# Side-chain requirements for an antibody Fv against a response regulator

The target, a response regulator transcription factor from an Anaerolineae bacterium: MLNRPVKYRVFIVEDHLAMRQAYAALIDREPNLELCGLAATAAEALQKIPECKPDLALIDVSLDGVSGIELIEQLQRLYPELLTLIISGHEESFYAQKAIQAGARGYIMKQRIQLISQAIQDVLNGKIYLSKKMKKSIFG

The starting Fv: VH: QVQLQQSGAELVKPGASVKISCKASGVDIDQGLYNWVKQRPGKGLEWIGQIYPPIDFTNYNGKFKGKATLTADKSSSTAYMQLSSLSSEDSAVYFCARQVAEGDNPVFDYWGQGTSVTVSS VL: DIQMTQTTSSLSASLGDRVTISCRASQDISDYLNWYQQKPDGTVKLLIYYADELYSGVPSRFSGSGSGTDYSLTISNLEQEDIATYFCQQTYDDPFTFGGGTKLEIK

Folding the sequences together gives this model.
Amino acid sequence: MLNRPVKYRVFIVEDHLAMRQAYAALIDREPNLELCGLAATAAEALQKIPECKPDLALIDVSLDGVSGIELIEQLQRLYPELLTLIISGHEESFYAQKAIQAGARGYIMKQRIQLISQAIQDVLNGKIYLSKKMKKSIFG
Amino acid sequence: QVQLQQSGAELVKPGASVKISCKASGVDIDQGLYNWVKQRPGKGLEWIGQIYPPIDFTNYNGKFKGKATLTADKSSSTAYMQLSSLSSEDSAVYFCARQVAEGDNPVFDYWGQGTSVTVSS
Amino acid sequence: DIQMTQTTSSLSASLGDRVTISCRASQDISDYLNWYQQKPDGTVKLLIYYADELYSGVPSRFSGSGSGTDYSLTISNLEQEDIATYFCQQTYDDPFTFGGGTKLEIK
Repeated sequence: MLNRPVKYRVFIVEDHLAMRQAYAALIDREPNLELCGLAATAAEALQKIPECKPDLALIDVSLDGVSGIELIEQLQRLYPELLTLIISGHEESFYAQKAIQAGARGYIMKQRIQLISQAIQDVLNGKIYLSKKMKKSIFG
Repeated sequence: QVQLQQSGAELVKPGASVKISCKASGVDIDQGLYNWVKQRPGKGLEWIGQIYPPIDFTNYNGKFKGKATLTADKSSSTAYMQLSSLSSEDSAVYFCARQVAEGDNPVFDYWGQGTSVTVSS
Repeated sequence: DIQMTQTTSSLSASLGDRVTISCRASQDISDYLNWYQQKPDGTVKLLIYYADELYSGVPSRFSGSGSGTDYSLTISNLEQEDIATYFCQQTYDDPFTFGGGTKLEIK
């Protein structure tokens, strides 16, 4: 095929400006991805996502992760085809399990910047992105 | 074979700046994060920070913000650390180390040989 | 910051001995614990990652164990080349932090 493939549309939810810019730069480097929108809060994300119509939302959550899990639950109800990938400041099996139960297709620690591009590609290809330890805990 | 070659020892005066290089060979610098670690006698190892060269993303230990500045030159496959406003507390051996992920666990799989910095009168 | 403590700063053992080096974290680090070896000439090598996974090319006499806040490195059949300082490192959270090191000497 000589034509360029259609780019996957990625939405970013992240309240810290420097991290938002880093995620945007990661997406910009991927030839099959394009950034369709940004939000600093869950409320802003809910307002913008219907207009952007992303394929995947990259959601960076607060320290306890509760608001991020709630956002995923709302997005799953409203947009069941939207894939979600959670970025968290903490590796917590409990929060990872809750995120997957809420409908997320992946969970990655914030300190793993070098893995985020691959995690996005894996989720877009139909895989669930989790650490080896979390996969064992959740799926056996 | 991956190797990290650091620049040579530095003898500098208080208040000066120094820039240490870390050249990666056997691998493209875009294939990992590059970390810097300080080792003083009796103080063990302190993580200074890291740079992810593909997007020039830096992340610093708060203790070293304003002291250390990390950069990279992808064309020469070289990472750099600049230390500013040097004092006797900055006398140490400084290592660069490549970070990759084993699964989702960051590991420093290759280390440079270390660069001795001595701050003296 | 997560504090990593190696309470034993120096350890003497005989060739062929089994040696255990301990490392304690100030909080649960969910097995994000690496072990490094620093030889007397200053060279540093990765031994163990994720608490108990042996890095490629490391002799099988090295092993790691532990969970939560308490971790250990074990060297079986101690050899002359094992003279080194051993550091644990947590990679659970920023900043990454190291233990103070345990220097291993042969009697």

The site combines a helical face (Met19, Ala22, Ala25, Leu26, Arg29), the stretch from Gln111 to Leu115, and polar residues including Glu91 and Lys133. Binder residues are labelled heavy or light and numbered sequentially along each chain; unlabelled residues belong to the target. Each round is compared with the parent, the best design so far. All structures and binding changes are computational predictions, not observations.

## Round 1

Heavy Q99E+D104S with light S30N+Y32F is predicted to bind about as tightly as the parent. Heavy Glu99 gains a hydrogen bond to Gln114, light Asn30 meets Lys133, and light Asp94 pairs with Arg112. However, heavy Ser104 loses a backbone hydrogen bond to Arg112, and light Phe32 lacks the hydroxyl that bonded to Glu91. Gains and losses may cancel, and the parent stays.

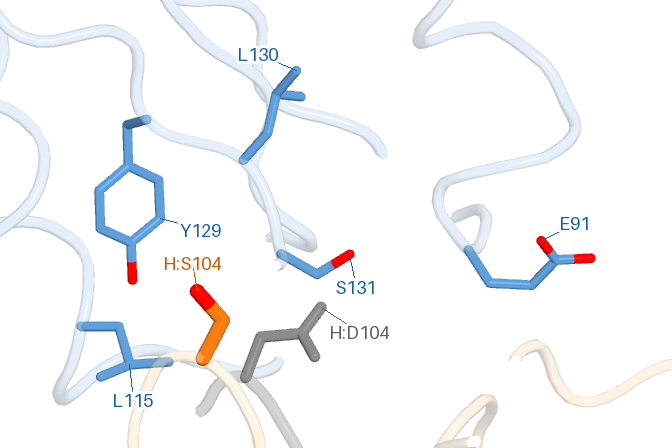
Heavy D104S near Glu91, Leu115, Tyr129 and Ser131, with the old side chain gray, the new one orange and target residues blue. These views use one predicted model apiece and draw its polar contacts as dashes; some don't hold up in repeat predictions, and the text doesn't count them.

## Round 2

Heavy F57I with light S30H+Y32F+D93E makes the Fv bind far worse in the model. No reliable pose emerges, so the cause is uncertain. The swaps disturb the aromatic ring lying against Met19, Ala22 and Ile113, along with the groups that hydrogen-bond to Glu91 and Gln111.

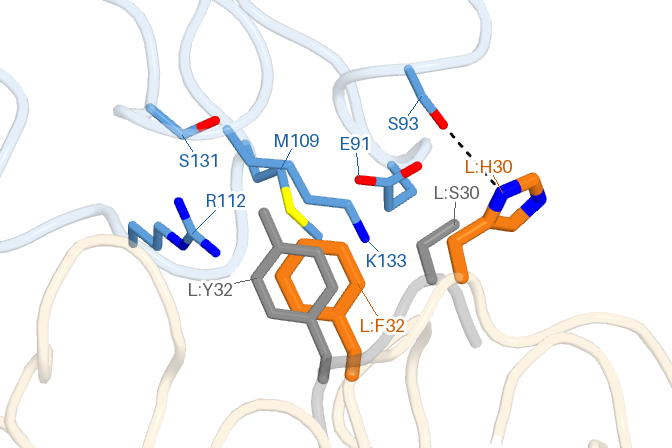
Light Y32F+S30H with Glu91, Met109, Arg112 and Lys133.

## Round 3

Heavy Q99E alone raises predicted affinity and gives the new parent. In CDR-H3, heavy Gln99 only grazes Gln114, whereas glutamate hydrogen-bonds to it, plausibly because a carboxylate is a stronger acceptor for the target's amide. Heavy Asp30 also gains a salt bridge to Arg29. The other swaps of round 1 therefore seem, collectively, to mask this benefit.

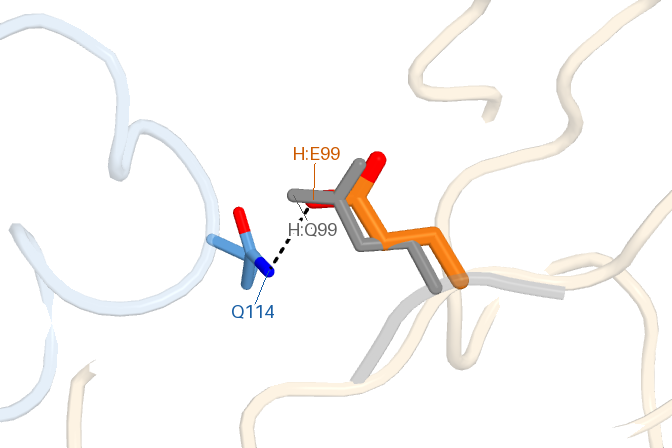
Heavy Q99E beside Gln114.

## Round 4

Computationally, heavy D30S+L33Y+I55P with light D94R compares very unfavorably with the parent. In CDR-H2, heavy Ile55 covers Ala22, Ala25, Leu26 and Arg29, while the compact proline only brushes Ala25. Heavy Ser30 gives up the Arg29 salt bridge, the pose moves, and heavy Phe57 leaves Met19 and Ala22. A hydrogen bond from light Arg94 to Gln114 apparently cannot offset this retreat from the helix.

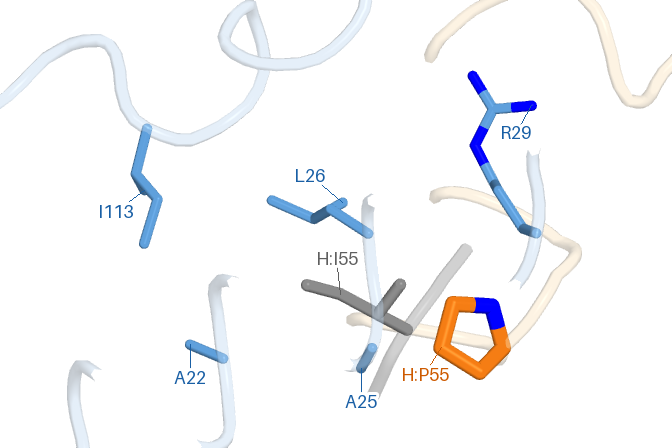
Heavy I55P facing Ala22, Ala25, Leu26 and Arg29.

## Round 5

Heavy A101D+E102K with light D31E+D93V is expected to bind much less tightly. Heavy Asp101 still touches Leu115 but places a charge against a hydrophobic side chain, which may be costly to desolvate. Light Val93 cannot keep the hydrogen bond to Gln111. Light Glu31 preserves the Lys133 salt bridge, and heavy position 102 stays clear of the target.

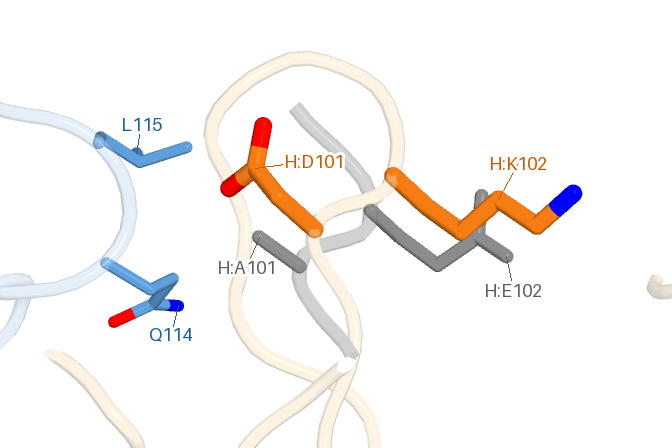
Heavy A101D+E102K near Gln114 and Leu115.

## Round 6

Heavy D30Q+I55Y+E99R with light D31A greatly weakens modelled binding, and the variant cannot be placed with confidence. The swaps remove the acids serving Arg29, Gln114 and Lys133 and put a bulky ring where isoleucine fits the helix. Their individual effects cannot be separated.

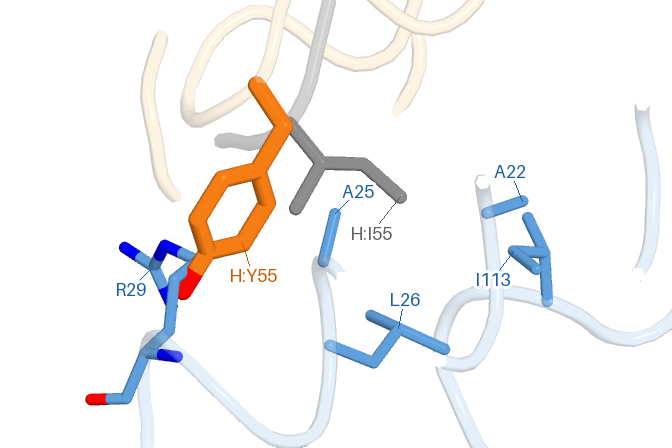
Heavy I55Y, laid onto the parent's pose, with Ala22, Ala25, Leu26 and Arg29.

## Round 7

Relative to the parent, heavy L33Y+P106Y with light D31N+D93T sharply lowers predicted affinity. Without a dependable pose, the contacts offer no explanation. One possibility is crowding, since tyrosines replace the smaller residues resting against Gln114 and Arg112.

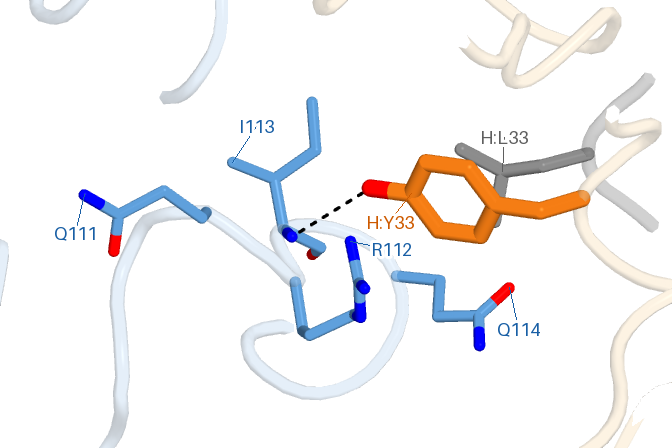
Heavy L33Y beside the target stretch from Gln111 to Gln114.

## Round 8

Computationally, heavy P106V binds comparably to the parent, which is retained. Valine leans on Arg112 as proline does, although heavy Tyr52 loses touch with Ile113. A small nonpolar side chain seems sufficient here, with or without the proline ring.

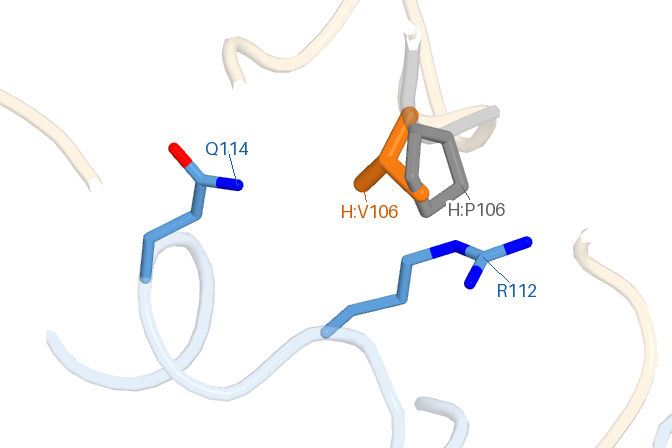
Heavy P106V with Arg112 and Gln114.

## Round 9

Heavy V100N with light D31L is predicted to bind less tightly. CDR-H3 rearranges its contacts: heavy Asn100, Glu102 and Gly103 form backbone hydrogen bonds to Arg112, and heavy Glu99 pairs with its charge. Meanwhile heavy Ala101 leaves Leu115, heavy Pro54 and Asp104 lose their backbone bonds to Arg29 and Arg112, respectively, and light Leu31 abandons Lys133. New polar contacts need not repay those they displace.

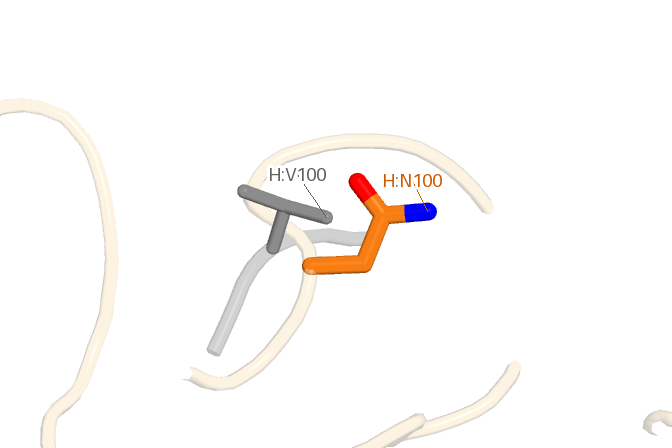
Heavy V100N, with no target residue close enough to be drawn.

## Round 10

Heavy P106V with light D94F improves modelled binding, and both swaps are carried forward. Heavy Val106 keeps the Arg112 contact. In CDR-L3, light Asp94 scarcely reaches Gln111, whereas phenylalanine offers it a broad surface. Since heavy P106V alone is neutral on the same parent, the ring probably supplies the gain, which comes despite loss of the salt bridge from heavy Asp30 to Arg29.

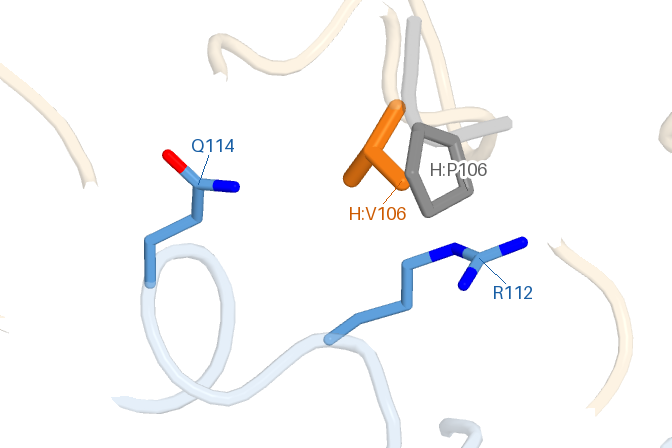
Heavy P106V beside Arg112 and Gln114.

## Round 11

Heavy Q31D+E102I+N105E+F108Y raises predicted affinity and becomes the parent. Heavy Asn105 is only marginally in contact with Arg112, but the longer, charged glutamate forms a salt bridge. Light Tyr32 and Thr91 add contacts to the same arginine, and heavy Ala101 reaches Gln114. The other three positions make no lasting contact before or after. The salt bridge is thus an attractive explanation, although indirect effects of the other swaps remain possible.

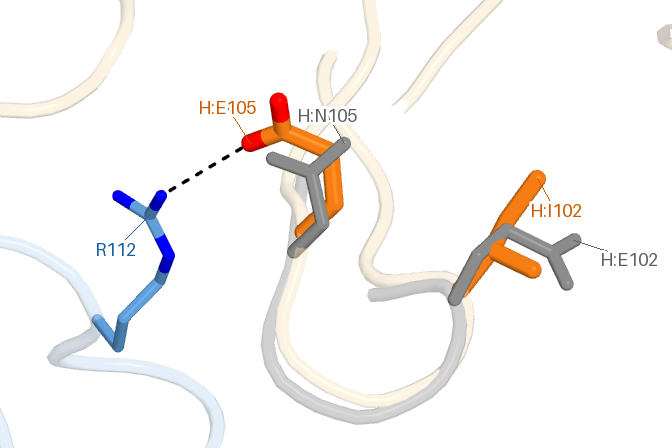
Heavy N105E+E102I with Arg112.

## Round 12

Computationally, heavy A101Y with light Y92F+D93E+F94M fares far worse than the parent. Heavy Tyr101 reaches Arg112 and the backbone of Gln111, but heavy Glu99 loses its bond to Gln114, and heavy Glu105 and Val106 disengage from Arg112. The large ring may displace its neighbours. Light Phe92 also loses the hydrogen bond to the Glu91 backbone, while light Glu93 and Met94 only skim Gln111.

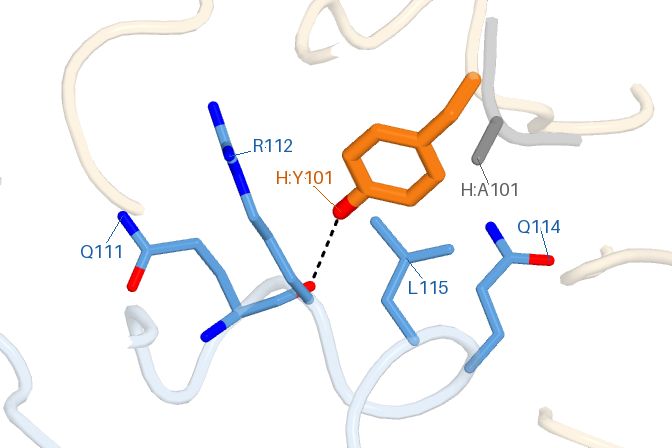
Heavy A101Y among Gln111, Arg112, Gln114 and Leu115.

## Round 13

Heavy E105P with light D93N is expected to bind less tightly than the parent. Light Asn93 retains the hydrogen bond to Gln111, but proline cannot pair with Arg112, and the contacts that light Tyr32 and Thr91 gain in round 11 disappear. This supports a role for heavy Glu105, though proline may also reshape the loop.

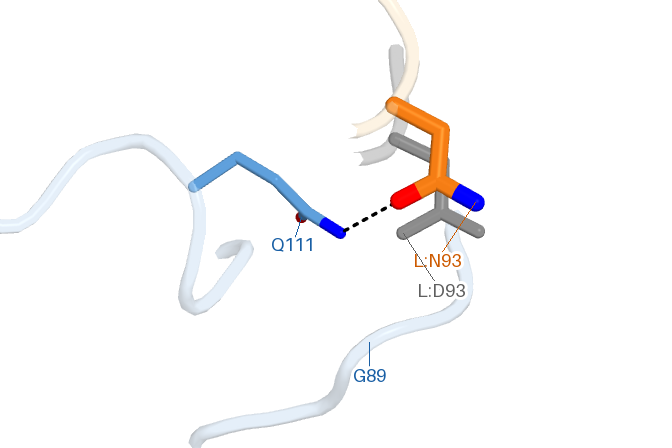
Light D93N near Gly89 and Gln111.

## Round 14

Heavy F57L with light D31N leaves modelled binding about the same, so the parent stands. Leucine keeps Ala22 and Ile113 but misses Met19, while heavy Leu33 and Tyr52 pick up Ile113. Light Asn31 loses the Lys133 salt bridge, suggesting that this pairing is dispensable or can be compensated.

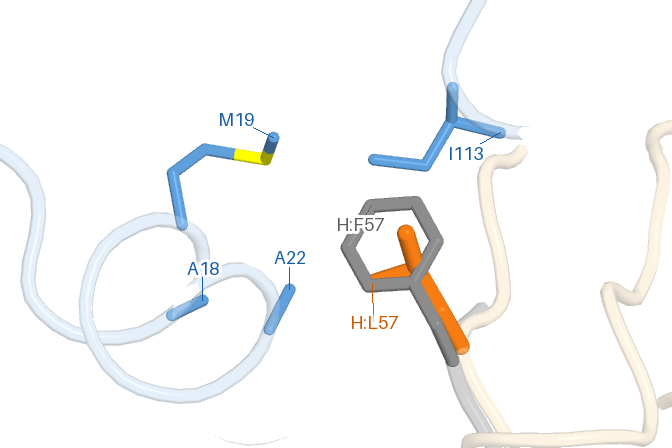
Heavy F57L with Ala18, Met19, Ala22 and Ile113.

## The final design and the target's preferences

The best design, from round 11, carries heavy Q31D+Q99E+E102I+N105E+P106V+F108Y and light D94F. It has a confidently modelled interface and is predicted to bind far better than the starting Fv.

Its sequence: VH: QVQLQQSGAELVKPGASVKISCKASGVDIDDGLYNWVKQRPGKGLEWIGQIYPPIDFTNYNGKFKGKATLTADKSSSTAYMQLSSLSSEDSAVYFCAREVAIGDEVVYDYWGQGTSVTVSS VL: DIQMTQTTSSLSASLGDRVTISCRASQDISDYLNWYQQKPDGTVKLLIYYADELYSGVPSRFSGSGSGTDYSLTISNLEQEDIATYFCQQTYDFPFTFGGGTKLEIK

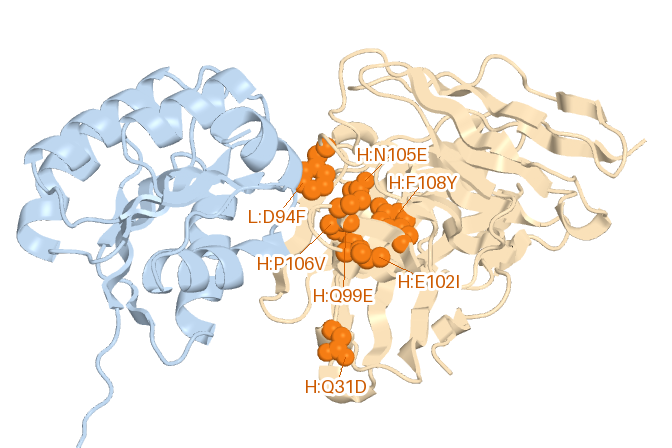
The final complex, with the target pale blue, the binder pale orange and side chains that differ from the start as orange spheres.

The predictions favor a binder centred on Gln111 to Leu115. Gln114 suits glutamate at heavy 99, the one gain shown by a single swap. Arg112 suits glutamate at heavy 105, with proline or valine at heavy 106. Gln111 favors phenylalanine at light 94 and a hydrogen-bonding partner such as aspartate at light 93, and Leu115 sits well against alanine at heavy 101. On the flanks, the helix favors hydrophobic cover from heavy Ile55 and phenylalanine or leucine at heavy 57, while light Tyr32 and Tyr92 hydrogen-bond to Glu91. Salt bridges to Arg29 and Lys133 appear less important.

The predictions discourage tyrosine at heavy 33, 55, 101 or 106, proline at heavy 55 or 105, and aspartate at heavy 101. Each appears only alongside other swaps, so these cautions are inferences from combinations.